The target was bacterial acetoacetate decarboxylase.

Target sequence: MSNHYEIQGQTVKLPVEVRDASSGTVMYRVDRQAACRIIPPEFEADESAPGQTQLCLVMVDYRDNDLGDYNEVGVVFFVRPKGQPEAEIGTYIHRLPVNQSFTQQAGLEIWGFPKTVEEIDFSVSENSATCVLTMGGEHALTLTLPRGGDAETAETPAVGYTLIEGSPHRIAFSRGGKQEGTHPGGDGVSLELGSHPMADELRSLGLPDLPPLLSSWSEHFFGTFGEVEKL

Starting nanobody, numbered sequentially along the chain: QLQLVESGGGLVQAGGSMRLSCAASGFTLGDDMGWHRQAPGKQRELVAKIEGGGTYYDDSVKGRFTISRDNTKNTVYLQMNSLKVEDTAVYYCAALLRFGGLAILYWGQGTQVTVSS

Co-folded model of the target and the binder:
Amino acid sequence: MSNHYEIQGQTVKLPVEVRDASSGTVMYRVDRQAACRIIPPEFEADESAPGQTQLCLVMVDYRDNDLGDYNEVGVVFFVRPKGQPEAEIGTYIHRLPVNQSFTQQAGLEIWGFPKTVEEIDFSVSENSATCVLTMGGEHALTLTLPRGGDAETAETPAVGYTLIEGSPHRIAFSRGGKQEGTHPGGDGVSLELGSHPMADELRSLGLPDLPPLLSSWSEHFFGTFGEVEKL
Amino acid sequence: QLQLVESGGGLVQAGGSMRLSCAASGFTLGDDMGWHRQAPGKQRELVAKIEGGGTYYDDSVKGRFTISRDNTKNTVYLQMNSLKVEDTAVYYCAALLRFGGLAILYWGQGTQVTVSS
């Protein structure tokens, strides 16, 4: 059974539980062909509008999680396996900097997540949260999102896609949360891009000049990262 | 493939009525959907939306437009009454698909509404 993994002398059992974390996301509509130059050829970018796909930037403060207490920044696209238009849409994580070594190794070995150990400063104020990402000693981005919301979301399943040893795989995960909000448009959103090559990738997609579609905040999200299935 | 397809646009005289339809294919419409419009040379603006079981209308259309949905047909509608020349625009359907704490905002290609005096 492939539901146990040895990571840095510790056994990790699937599903990995996230019991409490805060997260912010911001969504951008980007040119689909530009995104396809970034996304591996095993996957096809979703077409959320004619000729367009969606890019999501994610920032997370994990407080109670089987993989530990750490911060995370994500660059996420929405995809299907190539040539399978009937397949369920899912996330593809292009970059996933974290500030903790254990989760970097676990994420890579279990799910093929492209985690790297970087410097992340995650801070909150009354009405906003700010994440400063430094990669390889270079400023990569500073992202500020509006905070708040009163919604509760039941834990629901979702799908991710990843490459493990060059082969496409499907990941089962679930997420719910409390004190969640969605904020249309770009009010309260600020994105500053630095000099790191990740920032150049985001510029090639039109950031930071493109207007955000919406942002979201979850004060207390929870969920699981589950099994990996080779496609 | 996922898409939204608008229909029902065309030419109508001021004071008239028109109903727009937006059919989703490849996914089931959730709780967040809406209509936007864009007049030539202007920015796209929200007209009406359904969000979490509630509705919102821009002040310029309140009392004249009604958004509704039919889950059995996977379709959202915009009923437009008492049309004004100022309502002339391309109307776009939008729908929000939520999963895993993330969201994808889908847009259709639009349908032209022209209100003549």

All structures and effects on binding described here were computed predictions, to be read as plausible estimates rather than measurements.

## Step 1: p.Phe99His

Edited by p.Phe99His, the binder was predicted to bind the target more strongly. In the binder's CDR3 loop, Phe99 had rested against target Phe78, Ile89, Gly90, Thr91 and Ala158. Histidine kept much of this packing, reached target Val159 and formed hydrogen bonds to the backbone of Ile89 and Val159. The site appeared to suit a ring that could also engage backbone polar groups. The swap was carried forward.

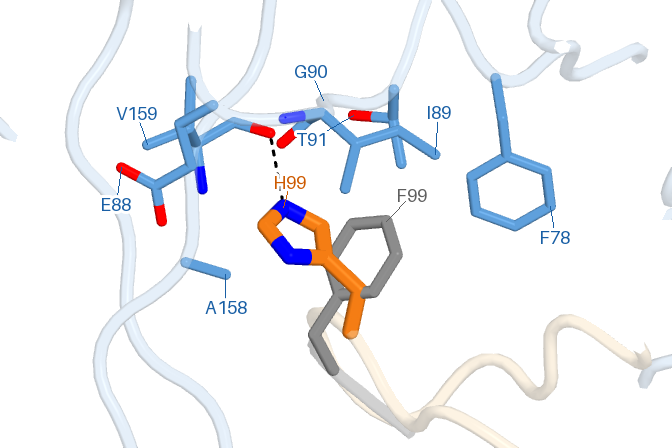
The p.Phe99His swap, with the old side chain in gray, the new one in orange and target residues, including Phe78, Ile89, Ala158 and Val159, in blue. Each close-up shows one of several predicted models, with close polar atoms joined by dashes; only those that persist from model to model count as bonds in the text.

## Step 2: p.Gly100Trp

Predicted affinity following p.Gly100Trp turned out lower. Gly100 in CDR3 had only grazed target Ala158, Phe173 and Arg175, whereas tryptophan packed against these residues and Phe225. The added contact did not account for the loss; possibly the loop needed the small size or backbone freedom of glycine, which was retained.

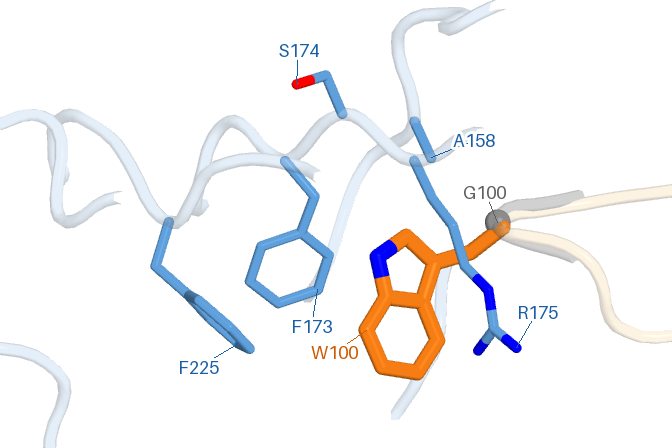
The p.Gly100Trp swap beside target Ala158, Phe173, Arg175 and Phe225.

## Step 3: p.His99Ser

The computed binding outcome for p.His99Ser, compared with the best design so far, was a loss. Serine made only glancing contact with target Ile89 and Ala158, giving up the packing and backbone hydrogen bonds of histidine. Although polar, it was probably too short to reach the same partners, and His99 stayed.

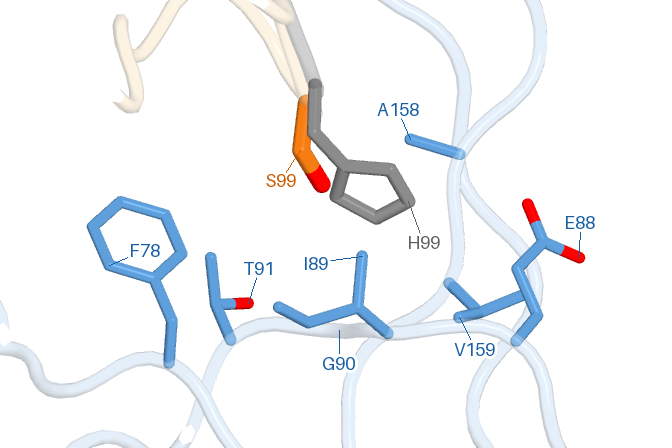
The p.His99Ser swap with target Ile89, Gly90, Ala158 and Val159.

## Step 4: p.Tyr106Asn

Relative to the best design so far, p.Tyr106Asn made the predicted interaction far weaker. Tyr106 in CDR3 had hydrogen-bonded to target Asp46 and lain against Asp46 and Ser48. With asparagine, the binder could not be placed reliably on the target, so its new contacts were unknown. The result suggested that tyrosine anchored the binder to this target loop, and the swap was dropped.

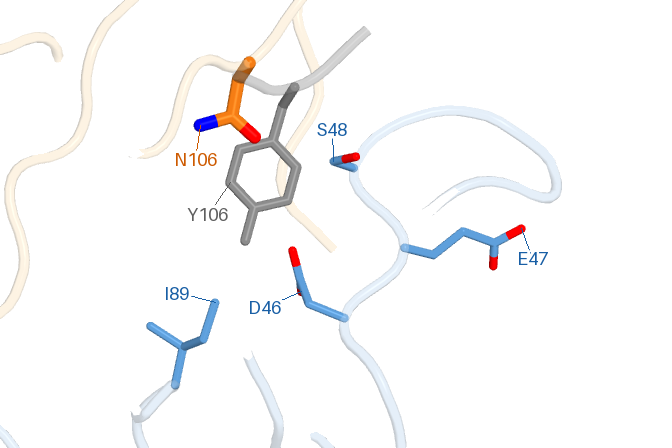
The p.Tyr106Asn swap near target Asp46, Glu47 and Ser48.

## Step 5: p.Leu105Gln

The p.Leu105Gln swap was about neutral for modelled binding. Leu105 in CDR3 had used its backbone to hydrogen-bond with target Arg29 and Gln54, and glutamine preserved the bond to Gln54. Main-chain contacts need no particular side chain, which may explain why an uncharged polar residue was tolerated. The design kept Leu105.

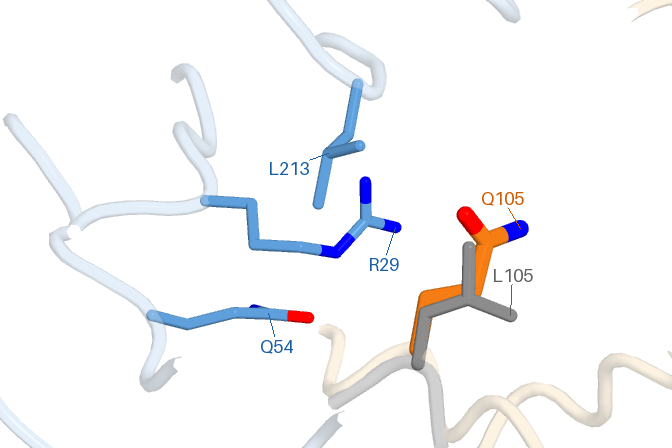
The p.Leu105Gln swap with target Arg29, Gln54 and Leu213.

## Step 6: p.Ala103Tyr

With p.Ala103Tyr, binding to the target was expected to be better. Ala103 in CDR3 had touched target Leu214 and made a backbone hydrogen bond to Gln54. Tyrosine kept that bond and extended across target Met27, Thr182 and Ser216, a partly hydrophobic, partly polar surface that plausibly suited a ring bearing a hydroxyl.

Changes elsewhere may also have contributed. Binder Leu96 settled against target Leu214, and binder Arg98 gained packing with target Thr153 and a salt bridge to Glu180. Tyr103 joined His99 in the best design so far.

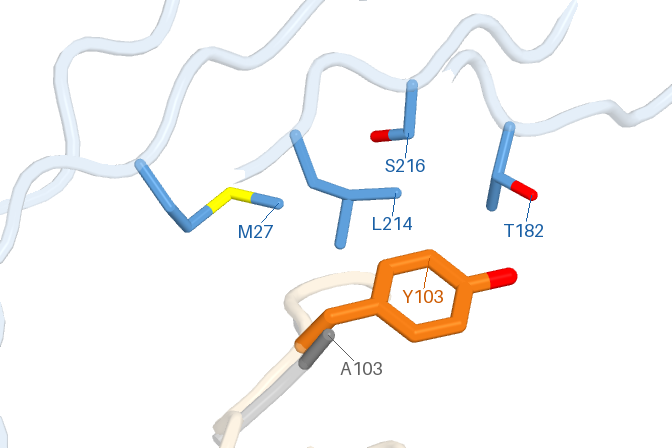
The p.Ala103Tyr swap facing target Met27, Thr182, Leu214 and Ser216.

## Step 7: p.Ile104His

Once edited by p.Ile104His, the binder was predicted to bind less strongly. Ile104 in CDR3 had made hydrophobic contact with target Phe78 and Ile89. Histidine still met Phe78, added packing with target Asp46, Ser48 and Gln54, and hydrogen-bonded to Asp46, but neither it nor binder His99 now packed against Ile89. The new polar contacts apparently did not compensate for the nonpolar ones lost, and Ile104 remained.

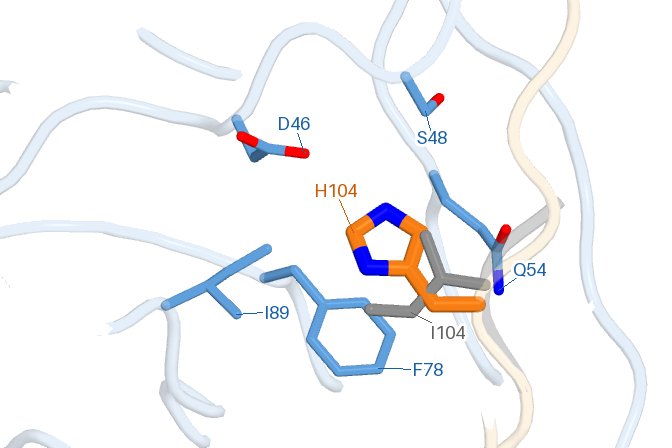
The p.Ile104His swap among target Asp46, Ser48, Gln54, Phe78 and Ile89.

## Step 8: p.Tyr106Gly

Computed affinity after p.Tyr106Gly came out much lower. Glycine held no stable contact with the target, so the tyrosine's hydrogen bond to Asp46 and its packing along Asp46 and Ser48 disappeared. The salt bridge from binder Arg98 to target Glu180 was also lost, as were the contacts of binder His99 with target Ile89 and binder Leu105 with target Arg29. Tyr106 thus seemed to steady much of CDR3, and it was kept.

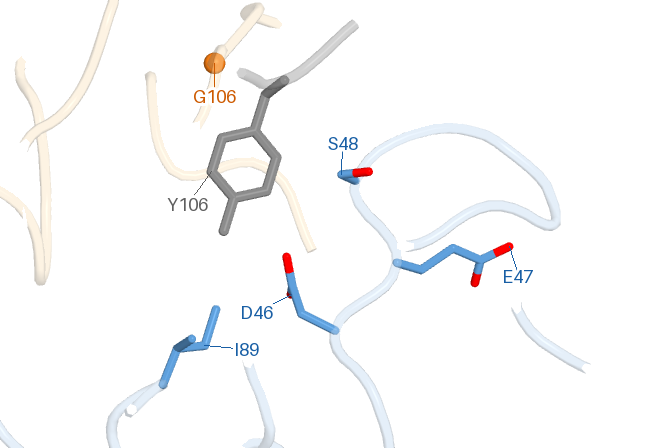
The p.Tyr106Gly swap beside target Asp46, Glu47, Ser48 and Ile89.

## Step 9: p.Arg98Lys

Against the best design so far, the predicted binding outcome for p.Arg98Lys was essentially unchanged. Lysine at this CDR3 position maintained the salt bridge to target Glu180 and hydrogen-bonded to Thr153, where arginine had packed. Either long, positively charged side chain appeared adequate. The swap was not adopted.

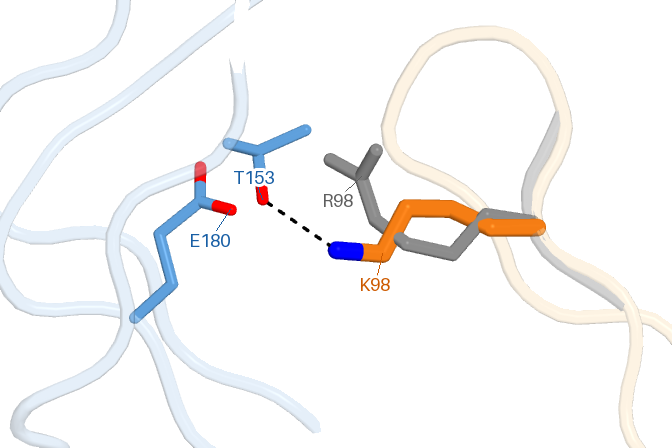
The p.Arg98Lys swap with target Thr153 and Glu180.

## Step 10: p.Leu105Glu

Compared with the best design so far, p.Leu105Glu made the modelled interaction stronger. Glutamate gave up leucine's packing against target Leu213, kept the backbone hydrogen bond to Gln54, and engaged Arg29 through a salt bridge in place of a backbone bond. Since the similarly sized glutamine had made little difference in an earlier design, the negative charge was the likely benefit.

In the binder's framework, Gln1 gained a backbone hydrogen bond to target Glu47 and Leu2 came against target Glu47 and Ala49, while Trp107 lost its packing with target Arg29. Glu105 was carried forward with His99 and Tyr103.

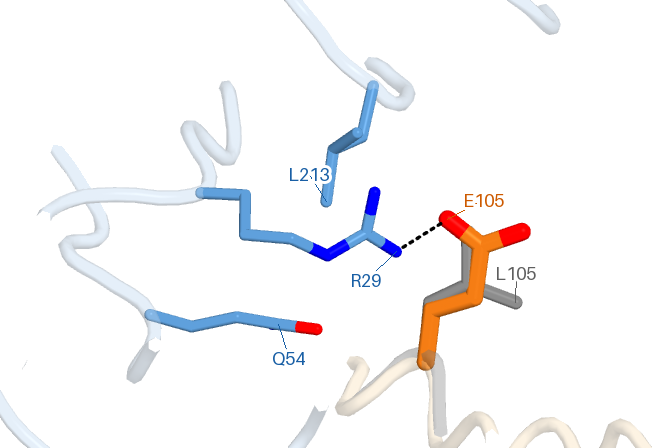
The p.Leu105Glu swap near target Arg29, Gln54 and Leu213.

## Step 11: p.Ile104Asn

The p.Ile104Asn swap hurt predicted binding severely. Asparagine remained against target Phe78 and added hydrogen bonds to Asp46 and Gln54. The binder's N-terminal Gln1 and Leu2 lost their contacts with target Glu47 and Ala49, and Leu2 met target Ile89 instead. As with histidine, the new hydrogen bonds may not have repaid the cost of removing a polar group from water. Ile104 was retained.

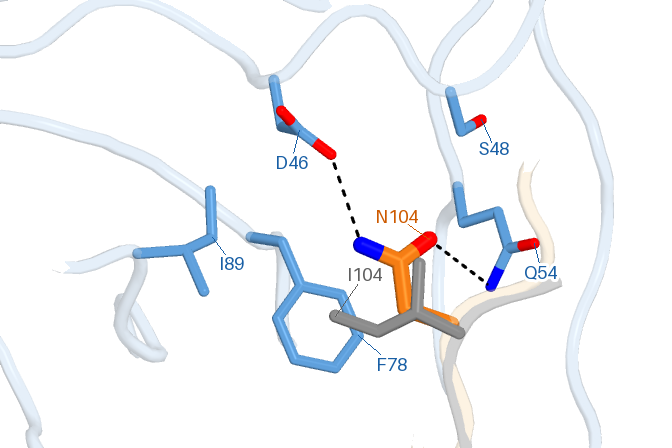
The p.Ile104Asn swap with target Asp46, Gln54 and Phe78.

## Step 12: p.Leu96Phe

With p.Leu96Phe in place, binding was expected to be far poorer. In the best design so far, Leu96 of CDR3 only brushed target Leu214, and phenylalanine did the same, so direct contacts did not explain the result. The binder's N-terminal contacts with target Glu47 and Ala49 were again lost. The bulkier ring may have disturbed the base of the loop, and the swap was discarded.

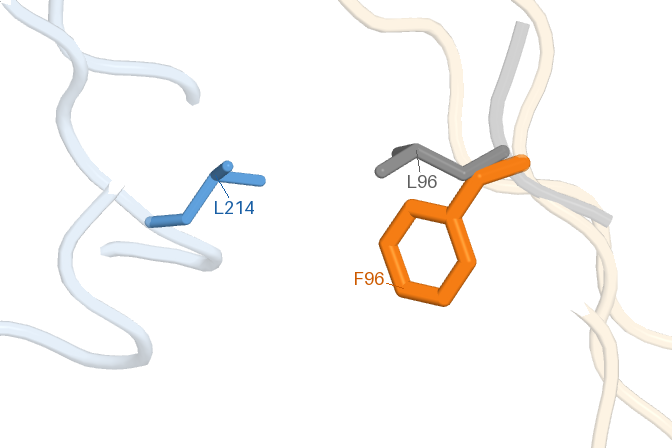
The p.Leu96Phe swap next to target Leu214.

## Step 13: p.Leu102Asn

The binder carrying p.Leu102Asn was predicted to hold the target less strongly. Leu102 in CDR3 had sat on a largely hydrophobic patch formed by Thr25, Cys56, Val76 and Phe78 of the target's strands. Asparagine reached only Cys56 and Phe78, and its amide was probably a poor match for that surface. Binder His99 gained contacts with target Ile89 and Phe173, but the N-terminal contacts with target Glu47 and Ala49 were lost. Leu102 stayed.

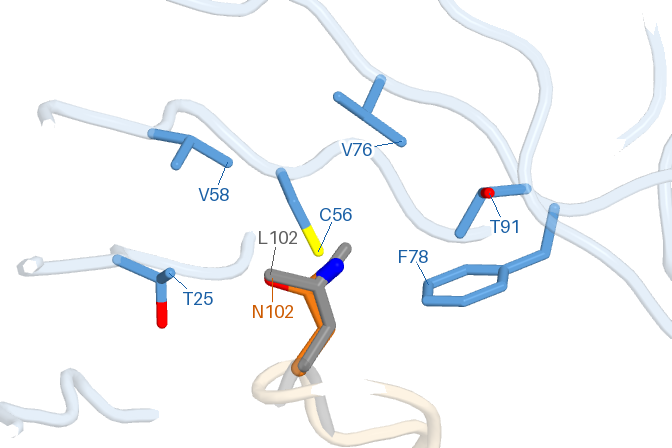
The p.Leu102Asn swap among target Thr25, Cys56, Val76 and Phe78.

## Step 14: p.Gly100Val

Modelled affinity following p.Gly100Val turned out far lower. Valine packed against target Ala158 and Arg175, which glycine had only skimmed, while the binder's N terminus exchanged target Glu47 and Ala49 for Arg80. With both tryptophan and valine disfavored, the loop seemed to need a shape or a close fit that glycine allowed more readily. Gly100 was kept.

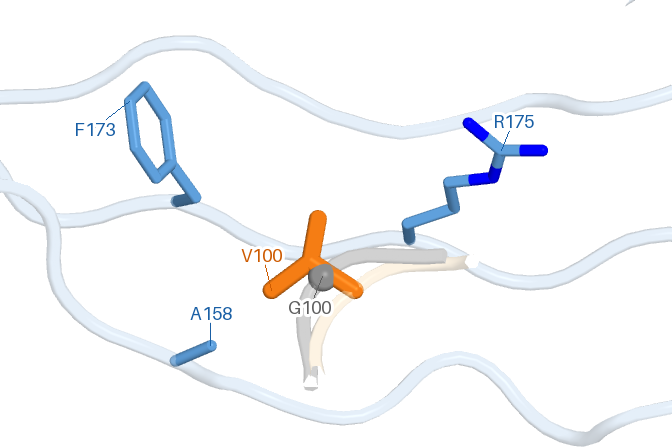
The p.Gly100Val swap facing target Ala158, Phe173 and Arg175.

## Step 15: p.Tyr103Trp

For p.Tyr103Trp, the predicted binding outcome relative to the best design so far was a loss. Tryptophan preserved the contacts with target Met27, Thr182, Leu214 and Gln54, but not with Ser216. Binder Arg98 gained a hydrogen bond to target Thr153 and binder Trp107 returned to target Arg29, while the N-terminal contacts with target Glu47 and Ala49 disappeared. Tyrosine, which was retained, may have fitted a space that alanine underfilled and tryptophan crowded.

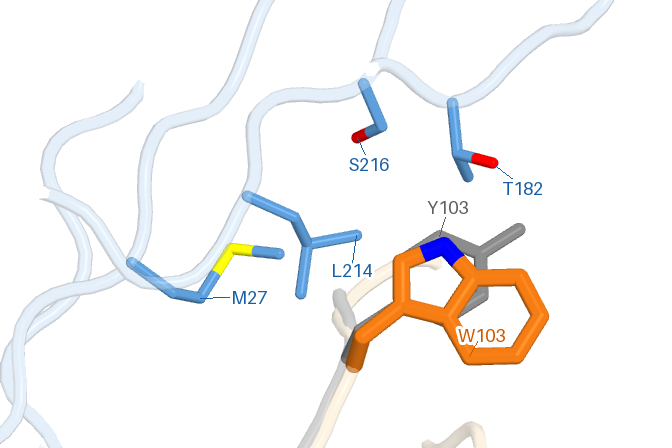
The p.Tyr103Trp swap with target Met27, Thr182, Leu214 and Ser216.

## Step 16: p.Arg98Ser

Set against the best design so far, p.Arg98Ser weakened the computed interaction. Arginine had packed against target Thr153 and paired with Glu180, despite lying near the like charge of target Arg175. Serine made no lasting target contact, and the binder's N terminus traded target Glu47 and Ala49 for Ile89. Given that lysine had been tolerated, the salt bridge probably outweighed any repulsion. Arg98 remained.

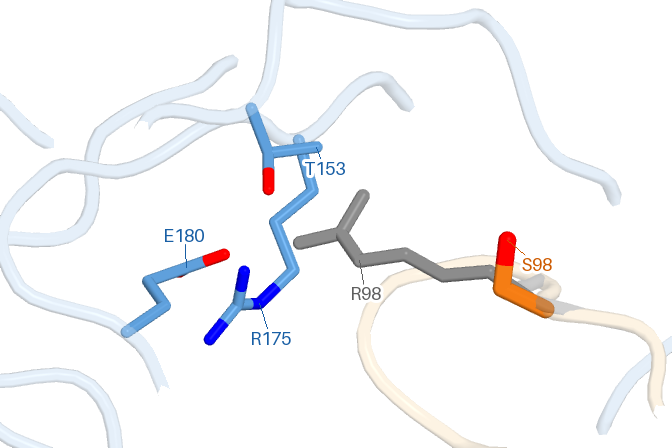
The p.Arg98Ser swap near target Thr153, Arg175 and Glu180.

## Step 17: p.His99Leu

The p.His99Leu swap impaired predicted binding. Leucine stayed against target Phe78 and Ile89 but lost histidine's packing with Ala158 and Val159 and its hydrogen bond to the Val159 backbone. The binder's N terminus again shifted from target Glu47 and Ala49 to Ile89. Together with phenylalanine and serine, leucine suggested that neither bulk nor polarity alone matched the two combined in histidine. The swap was not kept.

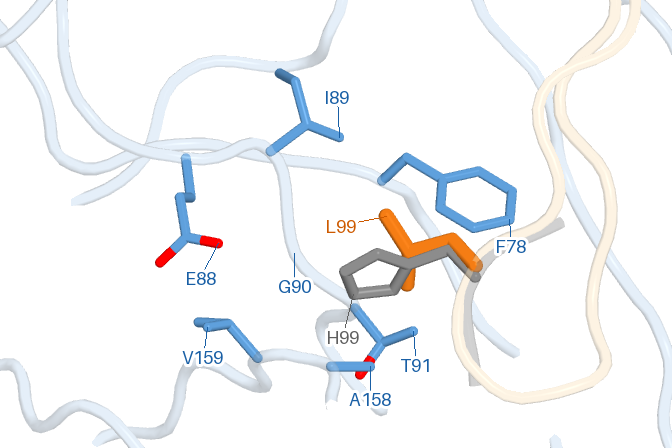
The p.His99Leu swap beside target Phe78, Ile89, Ala158 and Val159.

## The resulting design

The best design overall carried p.Phe99His + p.Ala103Tyr + p.Leu105Glu. It was predicted to bind far better than the starting nanobody, and its interface was modelled with confidence.

Final sequence: QLQLVESGGGLVQAGGSMRLSCAASGFTLGDDMGWHRQAPGKQRELVAKIEGGGTYYDDSVKGRFTISRDNTKNTVYLQMNSLKVEDTAVYYCAALLRHGGLYIEYWGQGTQVTVSS

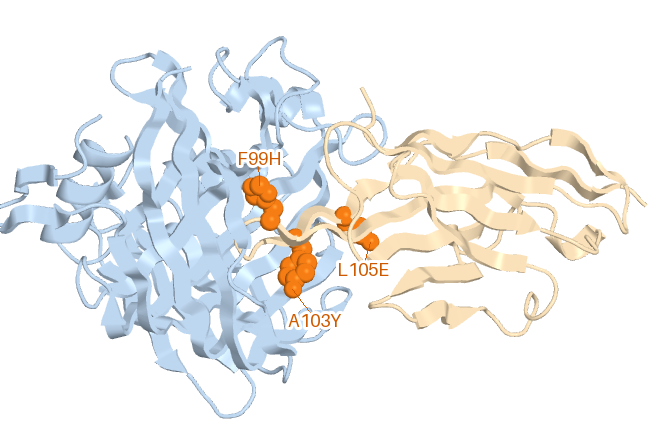
The whole final complex, with the target in pale blue, the binder in pale orange and the side chains that differ from the start as orange spheres.

## What the predictions favored

The predictions favored an interface carried by CDR3, with each side chain matched to its part of the target. Binder Leu102 and Ile104 supplied hydrophobic contact around target Phe78. Rings with a polar group were preferred at the surrounding sites: histidine at binder position 99 for the backbone of target Val159, tyrosine at 103 for target Met27, Thr182, Leu214 and Ser216, and tyrosine at 106 for target Asp46 and Ser48. Complementary charges were also favored, with arginine or lysine at 98 opposite target Glu180 and glutamate at 105 opposite target Arg29.

Binder framework residues Gln1, Leu2, Trp107 and Gln109 lined the target loop from Glu47 to Pro50. The N-terminal contacts vanished with many different swaps, so their own contribution was not established.

The predictions argued most strongly against removing the binder's Tyr106, enlarging Gly100 or Leu96, and placing a polar residue at 104. They also disfavored asparagine at 102, tryptophan at 103, serine at 98, and serine or leucine at 99. Extra contacts alone were a poor guide, since added packing at 100 and added hydrogen bonds at 104 both came with weaker predicted binding.